# Editing a minibinder against a Marinobacter YybH family protein

The target is a YybH family protein from Marinobacter.

Target sequence: MTTRHNDAAAEDAIRTQLSQWQEAVVSGDVARIMTFYAEDLVAYDAVVALRFKGREAYRKHWQYCMTLCSGPFEFKLHEIDVSVADDLAFAFFLVHCGGTNEQGEMQTGWMRGTSCLRQEAGDWKVVHEHFSAPFDPQTMAIIQDAQP

Starting minibinder: ALFFAYEIFYQALKRLAKALSKVKTFKDAKKLIEDYLKKSHNKKLKEFKDEFIDFYKENGSINVKDLAKIVFKR

This is the structural model for those sequences.
Amino acid sequence: MTTRHNDAAAEDAIRTQLSQWQEAVVSGDVARIMTFYAEDLVAYDAVVALRFKGREAYRKHWQYCMTLCSGPFEFKLHEIDVSVADDLAFAFFLVHCGGTNEQGEMQTGWMRGTSCLRQEAGDWKVVHEHFSAPFDPQTMAIIQDAQP
Amino acid sequence: ALFFAYEIFYQALKRLAKALSKVKTFKDAKKLIEDYLKKSHNKKLKEFKDEFIDFYKENGSINVKDLAKIVFKR
């Protein structure tokens, strides 16, 4: 019996997919971004709604958010931890992310994310995604300059 | 990433509101809104030019909460 729970090949596939997901976000191509998600995904983003049920609802949310700023975009995962067993997996990470403000300047910050994946016909698809940022309980405001 | 898009946009509204807090007349406010949005790198923000101008005309001022309500209303 081993204390390791990860299939090395599956973990490598998931890490490759996370890298490709980063590239899709940086490209700003919402159609490409949505290829990483299962049709029946449920997402908890840090803004707007308590939850997004289904890939189409989440696509509309991604599309609207992409209209609020322009590229170049930043979207880089850090401190990636992956666990996999059989056809289920989860990963959690920090994200350095941002875009270009109305003055033409890059504006970035940090958040955290968790992705839960299920293997479908040989492809890992995100069935649940959760993003958040910490808030200051004294002000009830998001901590904008949190750092690793 | 998605909440940072909202933050970037909200900061743009804050900067516009701060600039508008310093003008004294509708004529100057209208010109400031037009100039700010013309130079803006944010295409979405430009969509609300007339609504921002109309709000200022009707109310004599416009703050960041007013700007946000106009943009995010349904």

All structures and binding changes described here are computed predictions, not measurements.

## Helix 4 and the N-terminal segment

Round 1 changes binder Val71 to Glu, and the predicted effect on binding is neutral. The valine, in helix 4, only grazes target Tyr64, and the glutamate finds no lasting partner. Elsewhere, binder His41 and Lys44 gain hydrogen bonds to target Ser70 and Thr67, respectively, without a net benefit. The starting design remains the parent sequence.

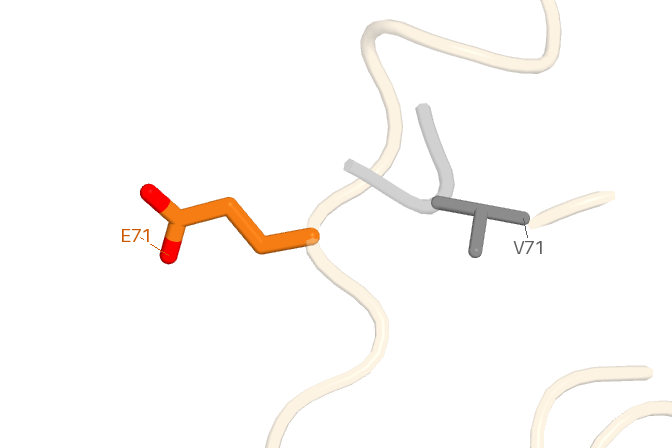
Binder Val71 to Glu, with the old side chain gray and the new one orange; target residues, blue in these close-ups, are too distant to appear here. Here and below, any dashes link polar atoms that lie close in one sampled model; a bond that most other predictions lack is treated as absent in the text.

In round 2, the calculations indicate that Tyr6 to Lys strongly disfavors complex formation. From helix 1, the tyrosine lies against target Val47, Val48, Tyr64, Cys65 and Leu68, of which lysine keeps only Leu68. A slender, charged chain is probably a poor replacement for a broad ring on this largely nonpolar surface. Tyr6 stays.

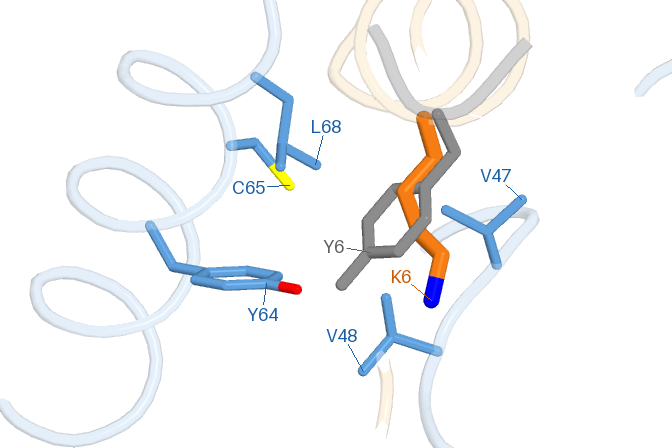
Binder Tyr6 to Lys, with target Val47, Val48, Tyr64, Cys65 and Leu68.

Round 3 tries Tyr6 to Glu, and the verdict is weaker predicted binding. Glutamate hydrogen-bonds to target Tyr64 and still touches Leu68, but gives up Val47, Val48 and Cys65. The hydrogen bond may be why it costs less than lysine, though it apparently cannot repay the lost packing. The edit is dropped.

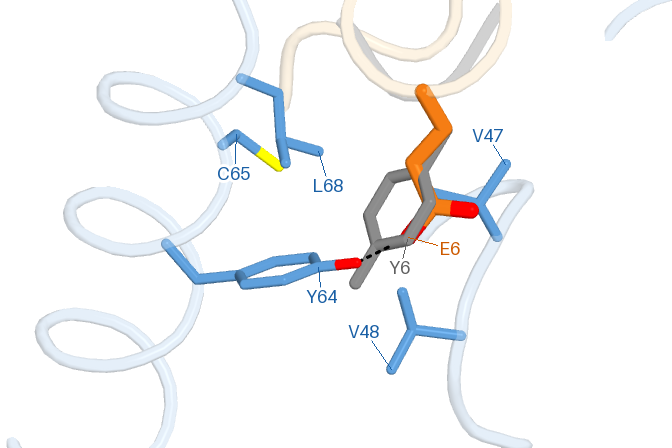
Binder Tyr6 to Glu, beside target Val47, Val48, Tyr64, Cys65 and Leu68.

In round 4, Leu2 to Tyr has a neutral effect on modelled binding. Leucine, in the binder's N-terminal loop, rests against target Trp62 and Cys65. Tyrosine keeps Trp62, trades Cys65 for Met66, Phe73, Phe75, Cys97 and Gly98, and hydrogen-bonds to the target backbone at Glu74 and Gly98. The contacts do not explain why this wider footprint earns nothing, and the parent sequence is unchanged.

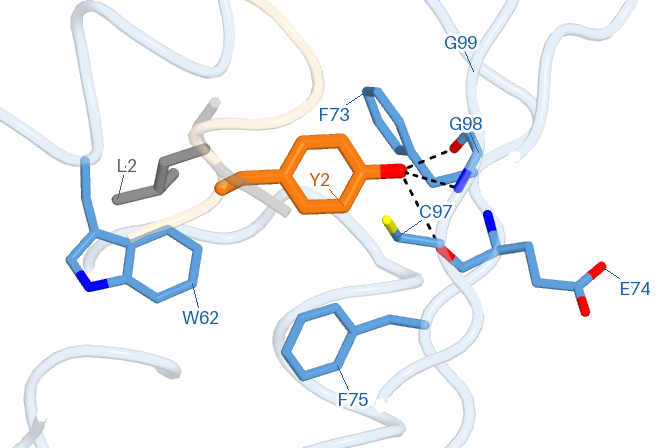
Binder Leu2 to Tyr, with target residues including Trp62, Phe73, Glu74, Phe75 and Gly98.

## Along helix 1

For Gln11 to Leu, in round 5, the calculations show no real change in complex formation. Both side chains merely brush target Gln107, so the added hydrophobic surface presumably has little to bury itself against. Gln11 is retained.

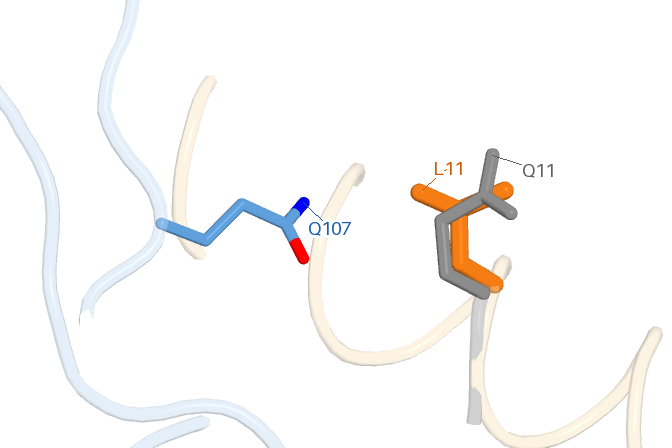
Binder Gln11 to Leu, near target Gln107.

Round 6 changes Ala12 to Ile, and predicted binding is much worse. Either residue touches target Glu102, but with isoleucine, binder Tyr36 and His41 no longer rest against that glutamate, and the main-chain hydrogen bond between His41 and Glu102 disappears. My reading is that the bulky, beta-branched side chain pushes this target loop away from its other partners. New contacts from binder helix 4 to target Tyr64 and Leu68 do not compensate, so Ala12 stays.

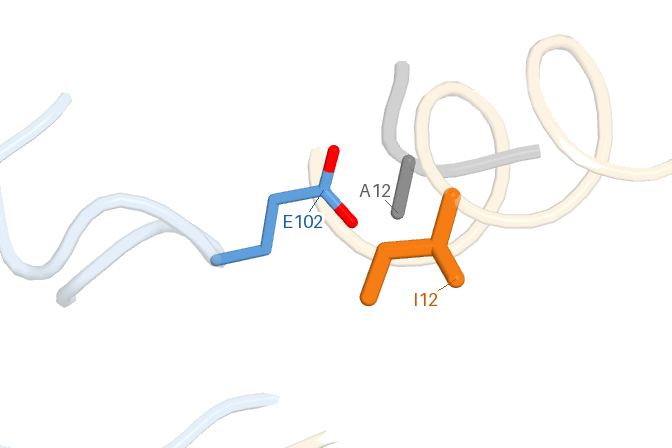
Binder Ala12 to Ile, next to target Glu102.

In round 7, the computed effect of Glu7 to Ser on binding is neutral. Glutamate leans against target Gln144, whereas serine hydrogen-bonds to it. This looks like an even exchange at a polar site, and it is not carried forward.

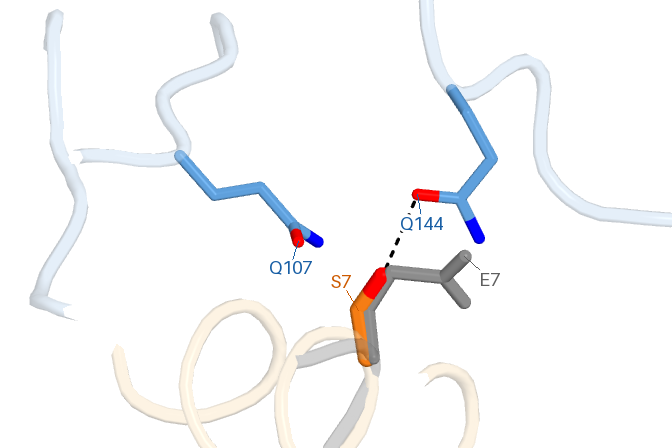
Binder Glu7 to Ser, with target Gln107 and Gln144.

Round 8 tries Tyr6 to Asp, which the calculations indicate disfavors the complex. Aspartate hydrogen-bonds to target Tyr64, but of the ring's packing partners it retains only Leu68. Binder Leu2 also comes away from target Trp62 and Cys65. Since both positive and negative replacements fare worse, the likely problem is exchanging aromatic surface for a charge of either sign. The parent sequence keeps Tyr6.

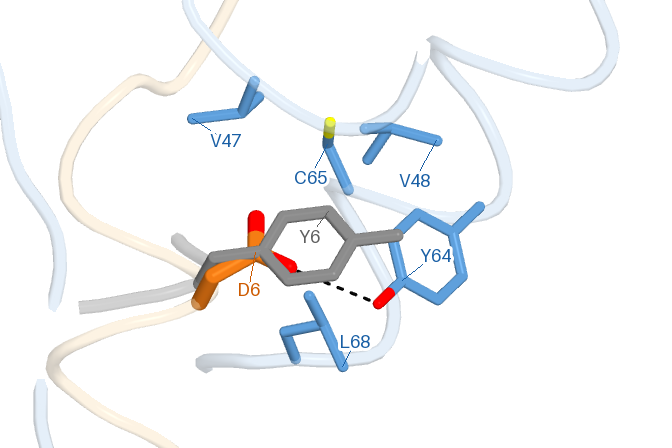
Binder Tyr6 to Asp, with target Val47, Val48, Tyr64, Cys65 and Leu68.

## Around the target helix bearing Trp62 and Tyr64

Round 9 changes Leu2 to Pro, and the verdict is improved predicted binding. Proline keeps target Trp62 and Cys65 and adds Asp45, His61 and Phe131. Beside it, binder Ala1 reaches target Met111, and the backbone of binder Phe3 hydrogen-bonds to Asp45. Proline restricts the main chain and often suits the entrance to a helix, so it may help seat this end of the binder. Pro2 enters the parent sequence.

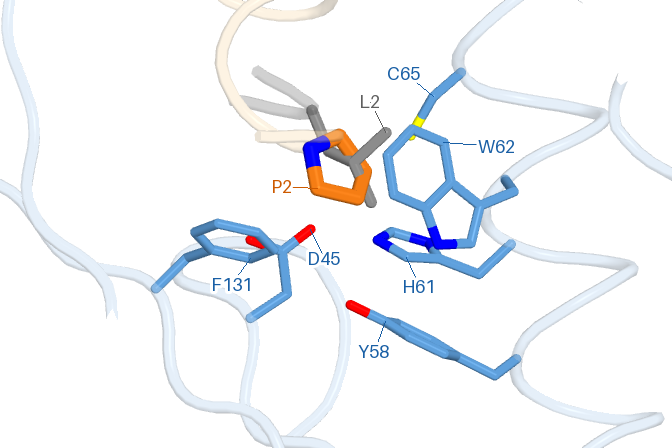
Binder Leu2 to Pro, among target Asp45, Tyr58, His61, Trp62, Cys65 and Phe131.

In round 10, Ala5 to Leu has a positive effect on predicted binding. From helix 1, alanine reaches only target Cys65, while leucine extends to Met66, Cys69 and Phe73 as well. It plausibly fills spare room among these sulfur-containing and aromatic side chains. The binder's tip also adjusts: Ala1 leaves target Met111 for Trp62 and makes backbone hydrogen bonds to Asp45 and Tyr58, while binder Pro2 releases Asp45 and Phe131. The parent sequence now carries Pro2 and Leu5.

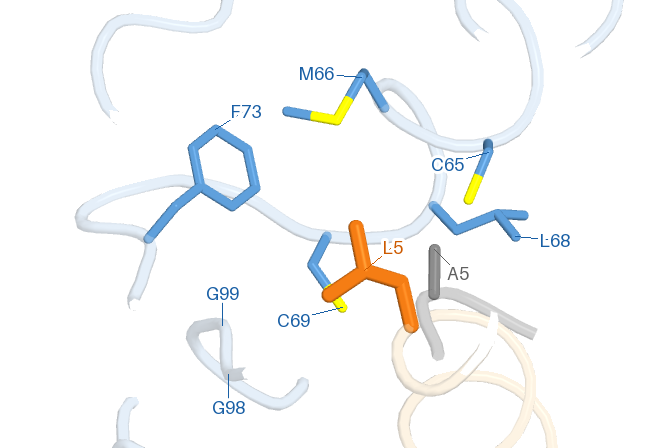
Binder Ala5 to Leu, with target residues including Cys65, Met66, Cys69 and Phe73.

Round 11 changes Val71 to Leu, and by calculation this disfavors complex formation. The valine's glancing contact with target Tyr64 gives way to a hydrogen bond from the leucine backbone to the same residue. Nothing in that exchange accounts for the setback. Val71 stays.

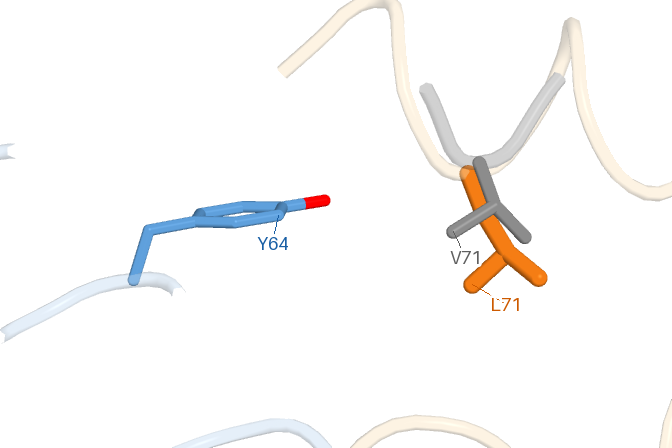
Binder Val71 to Leu, beside target Tyr64.

For Ala1 to Leu, in round 12, the verdict is weaker modelled binding. Alanine sits against target Trp62 and Cys65, with its backbone hydrogen-bonded to Asp45 and Tyr58. Leucine loses those bonds and lies instead among target Val25, Trp62, Met66, Phe73, Phe75, Cys97 and Gly98, while binder Pro2 loses Met66 and Phe75. The larger side chain seems to take over its neighbor's space at the expense of the polar anchoring. The edit is discarded.

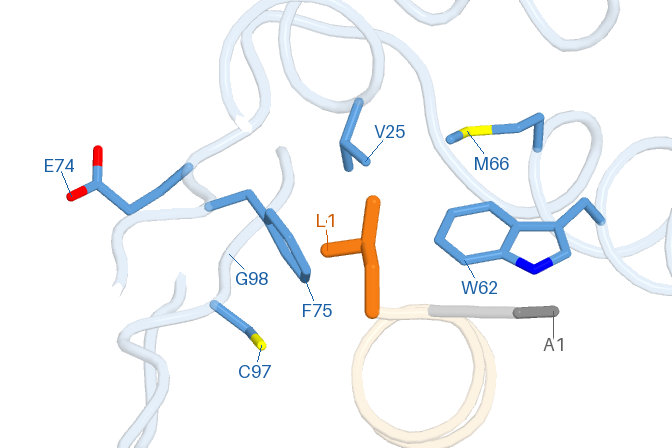
Binder Ala1 to Leu, with the old binder laid onto the new pose, among target residues including Val25, Trp62, Met66 and Phe75.

## The target's Glu102 loop and the binder's N-terminal segment

Round 13 changes His41 to Tyr, with a neutral effect on predicted binding. In this binder loop, either ring lies along target Glu102, Gln103 and Gly104, and the backbone hydrogen bonds to target Ser70 and Glu102 persist. Those bonds need no particular side-chain atoms, which probably explains the tolerance. The parent sequence keeps His41.

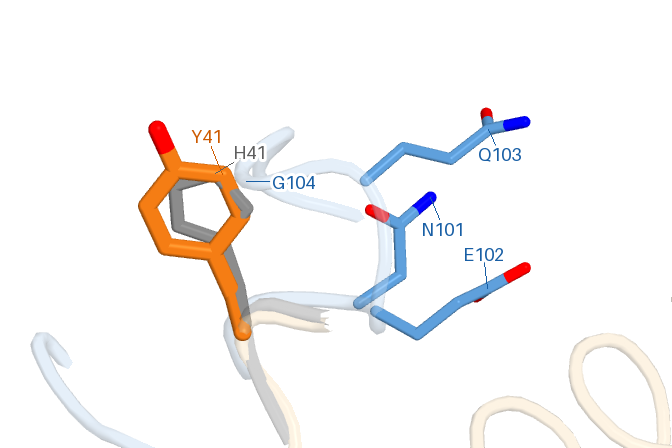
Binder His41 to Tyr, alongside target Asn101, Glu102, Gln103 and Gly104.

In round 14, the calculations indicate that Pro2 to Ala disfavors the complex. In the current parent sequence, proline touches target Trp62, Cys65, Met66 and Phe75, and alanine holds only Cys65. Binder Ala1 shifts too, losing its hydrogen bond to target Tyr58. Taken with the earlier leucine and tyrosine, this suggests that proline's shape and rigidity matter more than size alone. Pro2 stays.

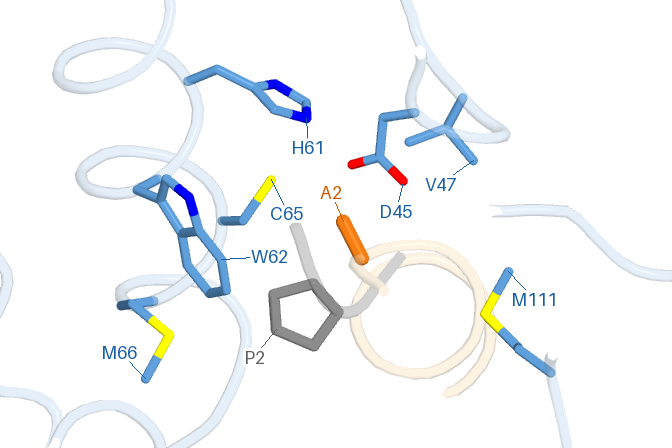
Binder Pro2 to Ala, with target residues including Asp45, Trp62, Cys65 and Met66.

Round 15 tries Tyr36 to His, and predicted binding holds steady. The tyrosine, in helix 2, touches and hydrogen-bonds to target Glu102, whereas histidine makes no persistent contact with the target. That interaction thus appears dispensable, which hints that the large loss with Ile12 involves more than separating Tyr36 from Glu102. The edit is not adopted.

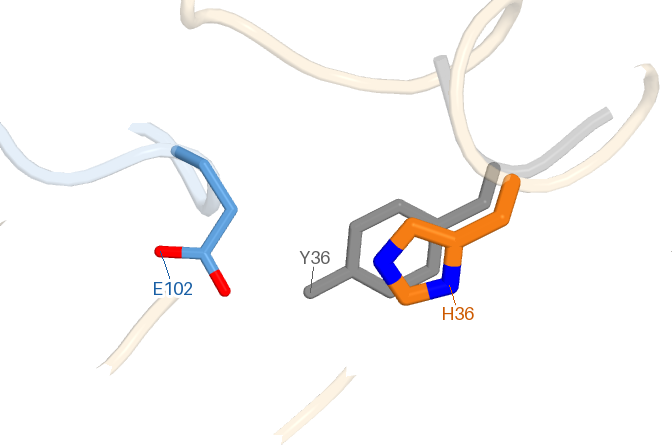
Binder Tyr36 to His, near target Glu102.

In round 16, the modelled effect of Phe9 to Tyr on binding is neutral. Both rings reach from helix 1 to target Leu68, and the added hydroxyl finds no hydrogen-bond partner on the target. Binder Lys44 also comes into contact with Leu68, to no evident advantage. Phe9 remains.

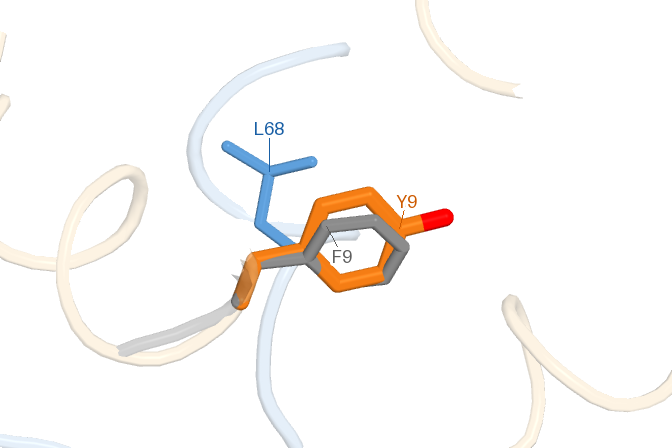
Binder Phe9 to Tyr, with target Leu68.

Round 17 changes Phe3 to His, which the calculations find neutral toward complex formation. At the start of helix 1, phenylalanine covers target Ala46, Val47, Met111, Phe131, Ser132 and Ala133. Histidine keeps Ala46, Val47 and Met111, so the reach toward the others may add little. The parent sequence keeps Phe3.

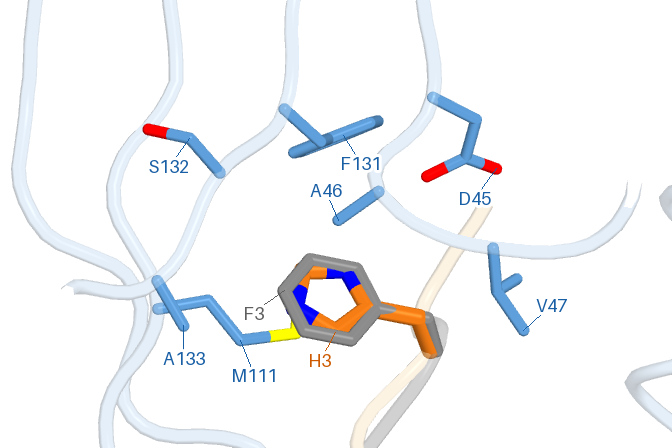
Binder Phe3 to His, with target residues including Ala46, Val47, Met111 and Phe131.

## The whole interface

The best design combines Leu2 to Pro with Ala5 to Leu. It is predicted to bind better than the starting design, and its interface is modelled with confidence.

Final sequence: APFFLYEIFYQALKRLAKALSKVKTFKDAKKLIEDYLKKSHNKKLKEFKDEFIDFYKENGSINVKDLAKIVFKR

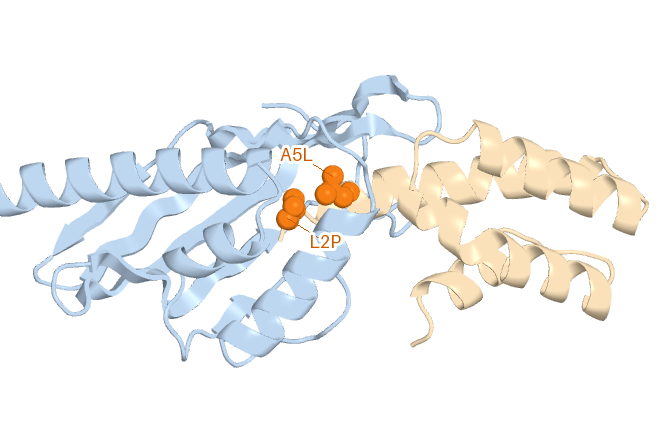
The final complex, with the target pale blue, the binder pale orange, and the edited side chains, Pro2 and Leu5, as orange spheres.

The predictions favor a binder that lays its N-terminal loop and a largely hydrophobic helix 1 against the target surface around Trp62, Cys65 and Leu68. They prefer a small alanine at position 1, with its backbone bonded to target Asp45 and Tyr58, and proline at position 2. Position 5 does better with leucine reaching target Met66, Cys69 and Phe73, and position 6 with tyrosine spanning from Val47 to Leu68. Binder Phe4 and Ile8 add packing on the target's strands, though neither is tested here.

At the target's Glu102 loop, the predictions favor a small residue at binder position 12 and an intact backbone hydrogen bond from position 41. The salt bridge from binder Arg15 to Glu102 is also untested. Positions 3, 9 and 41 each accept another aromatic ring, and the edits at 7, 11 and 36 make little difference.

The changes to avoid, on these predictions, are a charge at position 6, added bulk at 1 or 12, alanine in place of Pro2 and, for reasons the contacts leave open, leucine at 71.